# A two-helix minibinder against an Agrococcus polyketide cyclase

The surface covered by the binder comprised a largely nonpolar helical face, two loops and the N-terminal segment of the target, an Agrococcus protein of the polyketide cyclase / dehydrase and lipid transport family. All structures and binding outcomes described here were computed, not measured.

Target sequence: MRIVRGRVHLAVGGPIDPALAWERYARVDRWTWWSRHLDRVDVDGDELRIRPGLTGRVASGPLVARFRVDAVDEAARTWTWTVRVGLLRLRLEHAVLPATQIGTQREGTLARLVLRGPLPVTMAYAPIAAVALQRLVRR

Starting binder, 65 residues: DDDDERRRRIIERHFEYMVEALEIILEEYERLRDDDDDEDTRYFIPFAVLFLIAFFLLIVRYARR

Folding the sequences together gives this model.
Amino acid sequence: MRIVRGRVHLAVGGPIDPALAWERYARVDRWTWWSRHLDRVDVDGDELRIRPGLTGRVASGPLVARFRVDAVDEAARTWTWTVRVGLLRLRLEHAVLPATQIGTQREGTLARLVLRGPLPVTMAYAPIAAVALQRLVRR
Amino acid sequence: DDDDERRRRIIERHFEYMVEALEIILEEYERLRDDDDDEDTRYFIPFAVLFLIAFFLLIVRYARR
Repeated sequence: MRIVRGRVHLAVGGPIDPALAWERYARVDRWTWWSRHLDRVDVDGDELRIRPGLTGRVASGPLVARFRVDAVDEAARTWTWTVRVGLLRLRLEHAVLPATQIGTQREGTLARLVLRGPLPVTMAYAPIAAVALQRLVRR
Repeated sequence: DDDDERRRRIIERHFEYMVEALEIILEEYERLRDDDDDEDTRYFIPFAVLFLIAFFLLIVRYARR
């Protein structure tokens, strides 16, 4: 976890296929499996695959946050979304990359995340997000 | 009853999650002690710990009501 230009950067590697990791991001019905701090995820409408303009809510205990998916690039396996709890707003920028080289790592996935928002909020959320990313790329 | 069991599962899941997050924080703290380049990140480590503990206590209070 690093702070670069006032933004929190995370990168977590794991053994699964990047296409599978991407499906875990892209299908909202899978979010509670890898992001176990979420008790419930509700989307507005019938579509459970992320797309620009998708909105909904996520809940963790007493906290209910509304979200909006801002951008999705299926080919690049990147997506961006905004999450709000009251006046607090957090923007998350995700990428799924193949972990093809760089050192002695086996083939697999590198999940990258940039957290944009007030630094106290992004720093408090970063370890929570890191645990979720470990599960995202795990078998 | 079913509501009590559901609330216990929520508490247990969040406790396990908090433990895993604290382990990540401890690993980052050890890394940052050896790396002088990231002083700003070190200032937030105690805050992140306190936040996790406070949030877990809030989960417990929420689930008991």

The binder's first helix ran from the target's Arg36–Asp39 segment past Val131 and Pro127 to Met1. Its second ran from Ile3 past Pro120 and Ala124 to the Ser60–Leu63 segment. Each mutant was made from, and compared with, the best design so far, called the template. Throughout, mutated positions belong to the binder and their contact partners to the target.

## Around Pro120 and Ile3

The I10K/F47W mutant was built from the starting design and was predicted to be a far weaker binder. Ile10 had made no lasting contact, whereas Phe47 had rested on Pro120 and Ala124. No reliable complex emerged, and the new charge and the larger ring could not be judged separately.

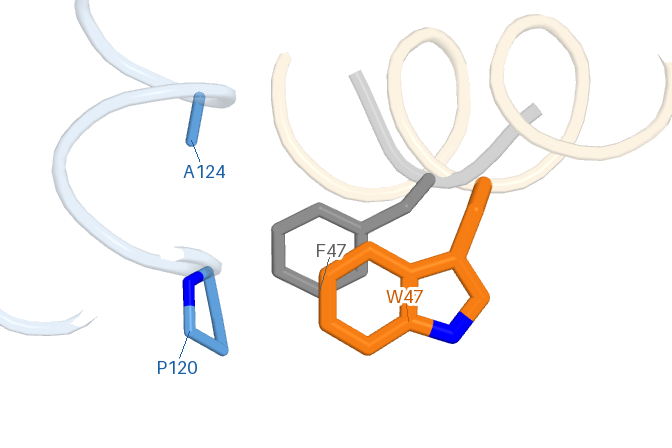
F47W overlaid on the template's pose beside target Pro120 and Ala124, with the old side chain gray, the new orange and target residues blue. Only one of the repeated predictions is pictured each time, with dashes for its possible hydrogen bonds; the text counts only contacts that most of the models share.

With D40L in place, the binder appeared in the model to outbind the template. Asp40, on the second helix, had lacked a steady partner, but leucine packed against Ile3. A hydrocarbon side chain presumably suited this nonpolar neighbor better than a carboxylate. The mutant became the template.

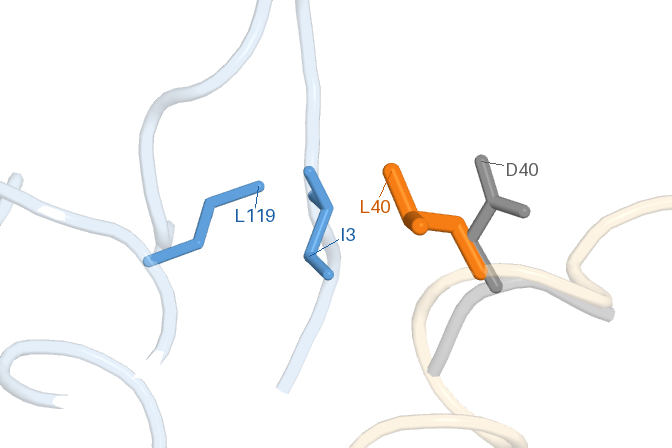
D40L with target Ile3 and Leu119.

## The His37 loop and the binder's periphery

Y17Q, A48V, L58M and Y62Q together sharply reduced predicted binding, leaving no dependable pose. Tyr17 had lain against Arg36, His37, Ile128 and Val131, hydrogen bonding to His37 and the backbone of Ile128 and Ala132. Ala48 had grazed the target helix, and Leu58 and Tyr62 had covered Pro62. Replacing two rings with flexible amides may have cost packing, although no mutation was isolated.

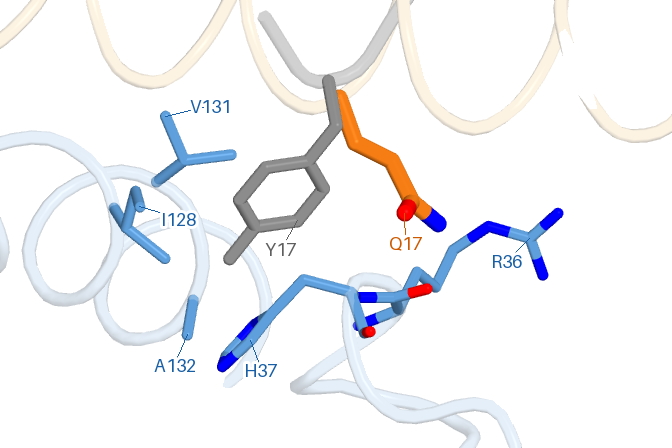
Y17Q overlaid on the template's pose, with target Arg36, His37, Ile128 and Val131.

The D3E/I45V mutant was modelled as a looser binder than the template. Neither position held the target, before or after. The binder's Phe44 shifted from Leu119 and Pro120 toward Met1 and Pro127, and its Ile24 reached Gln134, but these changes did not clearly explain the loss.

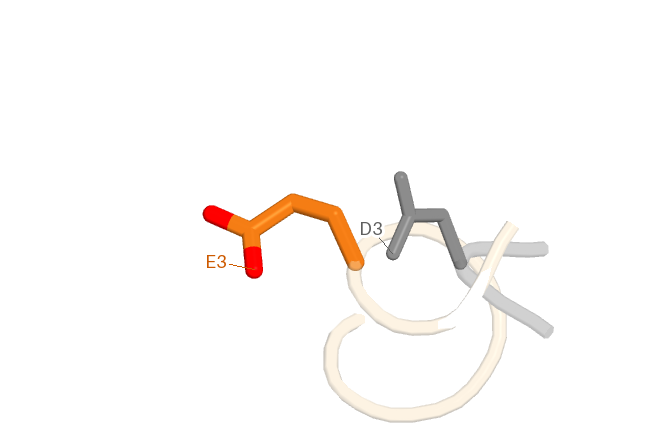
D3E, with no target residue near enough to be drawn.

R13E was highly unfavorable for predicted binding. Arg13, on the first helix, had formed a salt bridge with Asp39 and a hydrogen bond to the backbone of Arg36, despite lying near that residue's like charge. With glutamate, no trustworthy pose was found, probably because it could make neither bond and would repel Asp39.

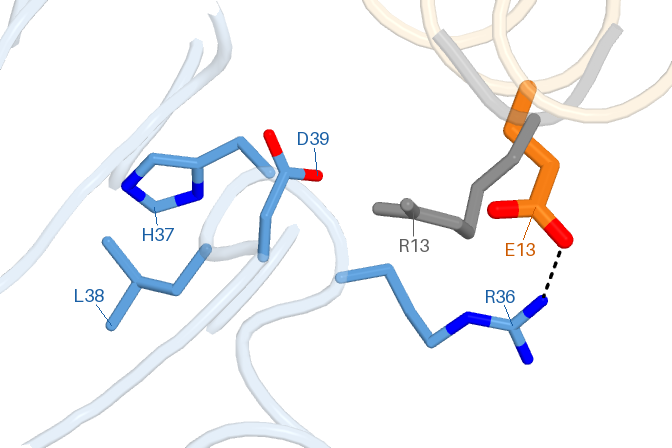
R13E with target Arg36, His37, Leu38 and Asp39.

The Y17V/F47Y mutant, derived from the template, was computed to be the stronger binder. Val17 kept the packing on Arg36 and His37 but gave up tyrosine's hydrogen bonds and its reach to the target helix. Position 47 had no steady contact with either ring in this comparison. The binder's Glu16 gained a salt bridge to Arg36, perhaps because the smaller neighbor let the helix settle differently. Both mutations were carried forward.

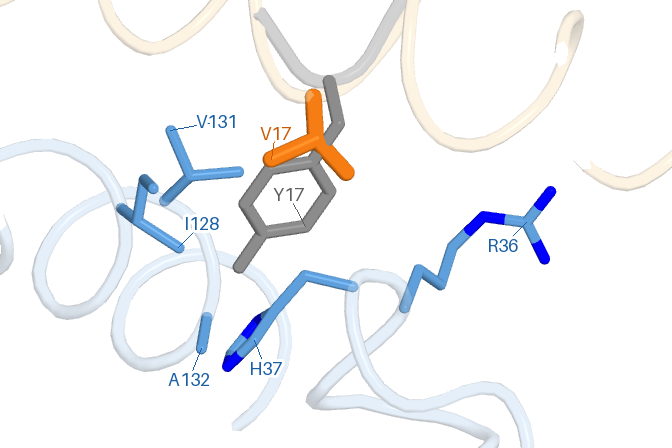
Y17V with target Arg36, His37, Ile128 and Val131.

## The target helix and the adjoining loop

Carrying I25V, F44Q, A48G and F51T, the binder was expected to underperform the template. Val25 and Thr51 still met Pro127 and Ala124, respectively, and the binder's Ala21 gained Ile128. Gln44, however, retained Leu119 and Met123 while losing Pro120, and Gly48 only brushed the surface. Reduced nonpolar bulk and glycine's poor helix propensity were both plausible causes.

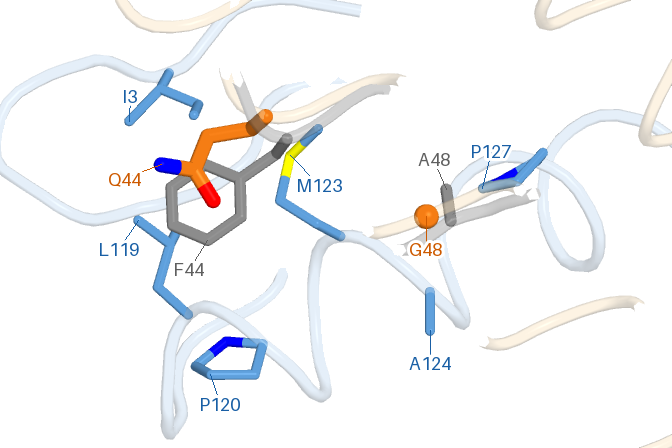
F44Q and A48G with target Leu119, Pro120, Met123, Ala124 and Pro127.

E16D, V17G, E20A and F44Y made the modelled binder much less adherent, and it could not be placed with confidence. The set shortened the acid paired with Arg36, removed the side chain lying on His37, trimmed the one on Val131 and added a hydroxyl near Leu119, Pro120 and Met123. Any of these could have contributed.

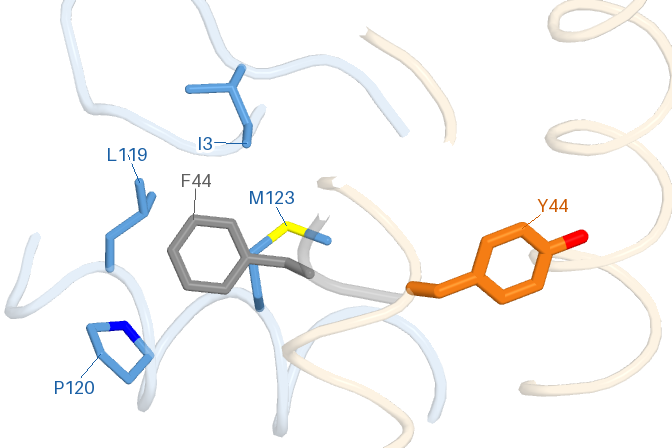
F44Y overlaid on the template's pose, with target Leu119, Pro120 and Met123.

The V17E mutant was predicted to bind far more loosely than the template. Valine's packing against Arg36 and His37 gave way to no credible complex. Since both tyrosine and valine had been accommodated, the site seemed to tolerate differences in size better than a carboxylate, which is costly to shield from water.

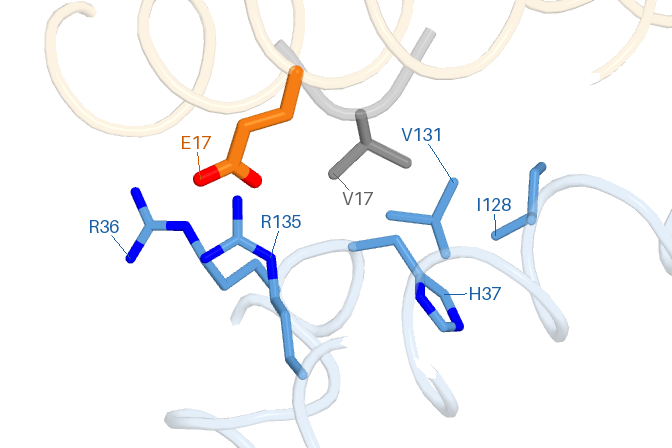
V17E overlaid on the template's pose, with target Arg36, His37, Ile128, Val131 and Arg135.

The combination of A21Y and L40H was strongly unfavorable for computed binding and yielded no settled pose. Ala21 had sat against Pro127, where a tyrosine might not fit, and histidine put a polar ring in place of the leucine on Ile3. Their effects were not separated.

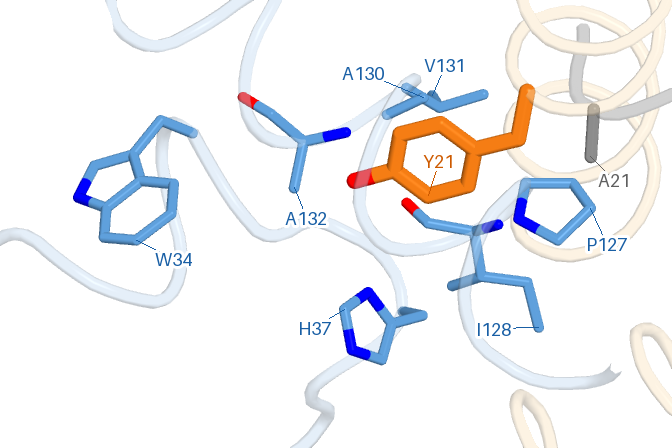
A21Y overlaid on the template's pose, with target His37, Pro127, Ile128 and Val131.

Made from the same template, the I24A/Y62F mutant was predicted to be much the weaker binder, with no convincing placement. Ile24 had covered Ala130 and Val131, and Tyr62 had covered Gly61 and Pro62. Alanine may have been too short to span the gap, though loss of the tyrosine hydroxyl could also have mattered.

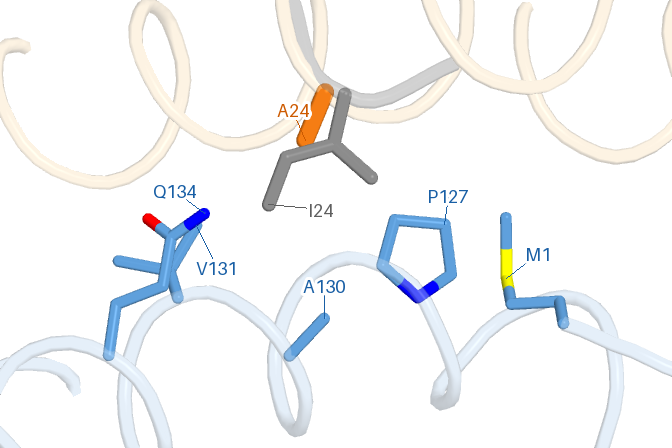
I24A overlaid on the template's pose, with target Pro127, Ala130 and Val131.

## The two ends of the interface

With L40V in place, the modelled binder matched the template, which was retained. Valine packed on Ile3 as leucine had, suggesting that nonpolar character mattered more here than length.

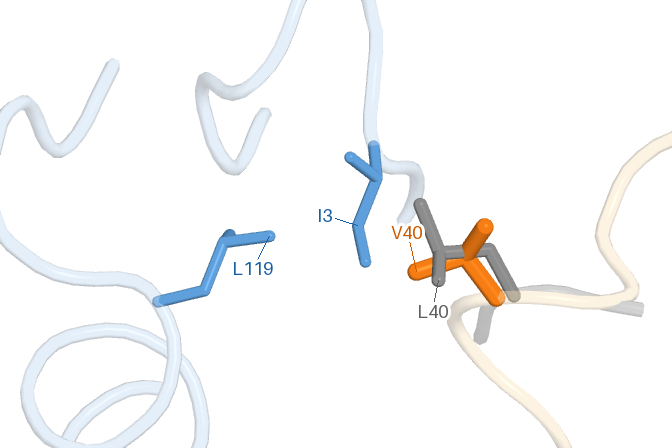
L40V with target Ile3 and Leu119.

L40I and F51Y left predicted affinity about the same, and neither was kept. Ile40 still touched Ile3, and Tyr51 still lay on Ala124, consistent with two conservative exchanges that preserved the packing.

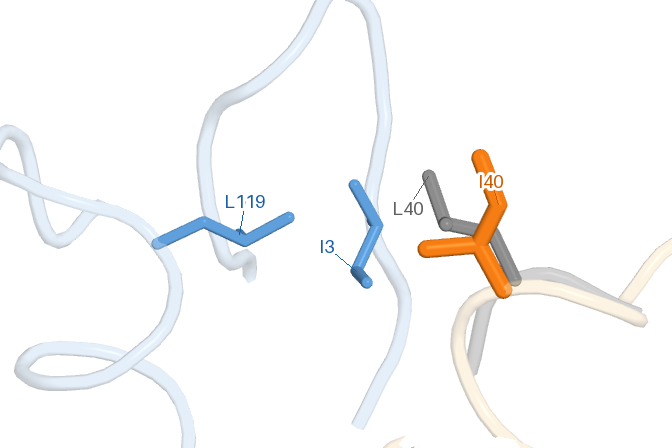
L40I with target Ile3 and Leu119.

The V17E/Y62S mutant was computed to bind far more loosely and had no reliable pose. Serine removed the ring from Gly61 and Pro62, but glutamate beside His37 had already produced such a loss alone, so little could be learned about position 62.

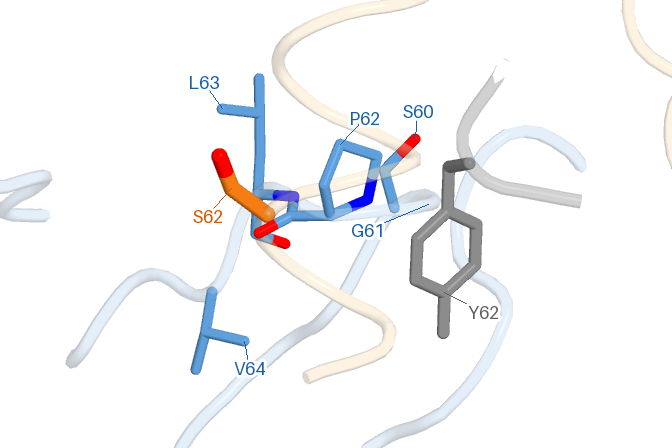
Y62S overlaid on the template's pose, with target Ser60, Gly61, Pro62 and Leu63.

Together, E20R and T41L were very unfavorable for predicted binding, and the complex became uncertain. Glu20 had packed on Val131, while Thr41 had skimmed Met1, Arg2, Ile3 and Met123. Charge reversal against an arginine-rich target, or crowding at its N terminus, might have been responsible.

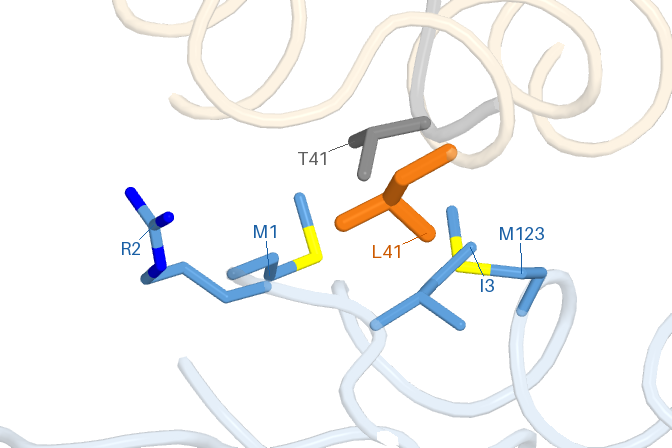
T41L overlaid on the template's pose, with target Met1, Arg2, Ile3 and Met123.

The I10S/R31Y/I59K/Y62F mutant was likewise modelled as a far weaker binder without a dependable pose. Ile10, Arg31 and Ile59 had made only glancing contacts, near Asp39, Met1 and Ser60 respectively, while Tyr62 had rested on Gly61 and Pro62. These contacts offered no clear explanation. Y62F had now appeared in two large losses, but never alone.

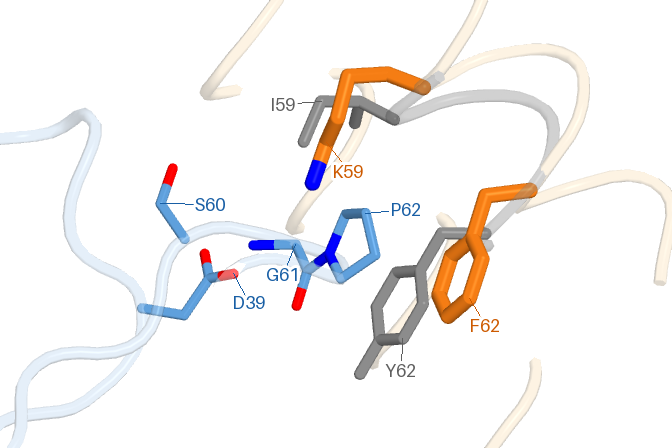
I59K and Y62F with target Asp39, Ser60, Gly61 and Pro62.

## Ser60 and Pro127

With D38S and F55Y, the binder was predicted to perform on par with the template, which stayed in place. Ser38, in the binder's loop, lost aspartate's faint contact with Arg2. Tyr55 kept Leu63 and added hydrogen bonds to the side chain and backbone of Ser60. Elsewhere, the binder's Leu40 left Ile3 and its Phe44 traded Leu119 for Met1, possibly offsetting any benefit.

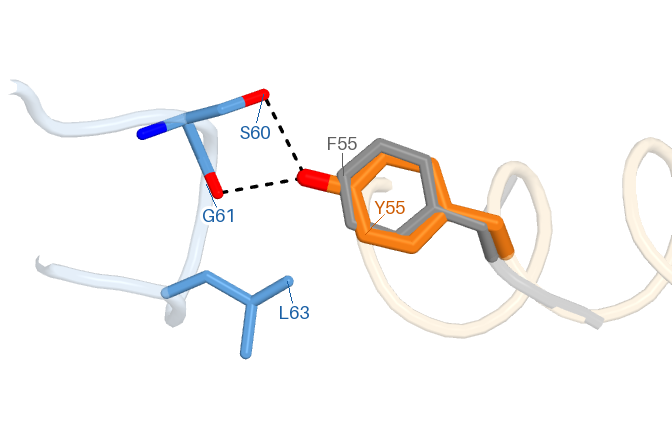
F55Y with target Ser60, Gly61 and Leu63.

I24V, A48S, F55H and L58A strengthened predicted binding, and all were adopted. Val24 kept Ala130 and exchanged Val131 for Pro127. Where alanine had only grazed the helix, Ser48 packed on Pro127 and hydrogen bonded to the Met123 backbone. His55 bonded to Ser60 while keeping Leu63, and Ala58 still met Pro62. The binder's Ala21 and Phe51 also reached Ile128, and its Thr41 bonded to the Ile3 backbone. Smaller side chains may have allowed closer seating, but no single mutation could be credited.

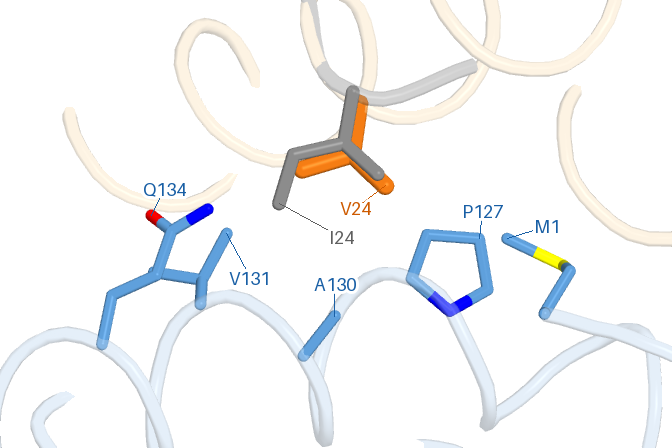
I24V with target Pro127, Ala130 and Val131.

## The interface as a whole

The best design combined Y17V, I24V, D40L, F47Y, A48S, F55H and L58A. It was predicted to bind far better than the starting design, through a confidently modelled interface.

Final sequence: DDDDERRRRIIERHFEVMVEALEVILEEYERLRDDDDDELTRYFIPYSVLFLIAHFLAIVRYARR

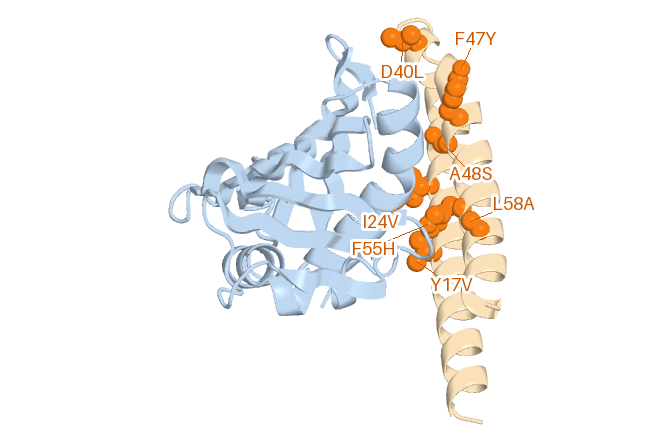
The final complex, with the target pale blue, the binder pale orange and side chains differing from the start as orange spheres.

On the binder's first helix, the predictions favored Arg13 facing target Asp39 and an uncharged residue such as valine at position 17, against target His37. Binder His14 and Glu16 completed this polar anchor through target Asp39 and Arg36. Compact nonpolar residues at positions 21, 24 and 25 covered the region around target Pro127.

On the second helix, the predictions favored an aliphatic residue at position 40, beside target Ile3. The best design also placed aromatic rings at 44, 47, 51 and 62 over nonpolar patches, and hydrogen-bond donors at 48 and 55 toward the target's Met123 backbone and Ser60, although none of these was tested alone.

The clearest things to avoid were glutamate at 13 or 17 and aspartate at 40. Bulk at 21, alanine at 24, polar replacement of Phe44 and loss of Tyr62 were disfavored only alongside other mutations, and so warranted more tentative caution.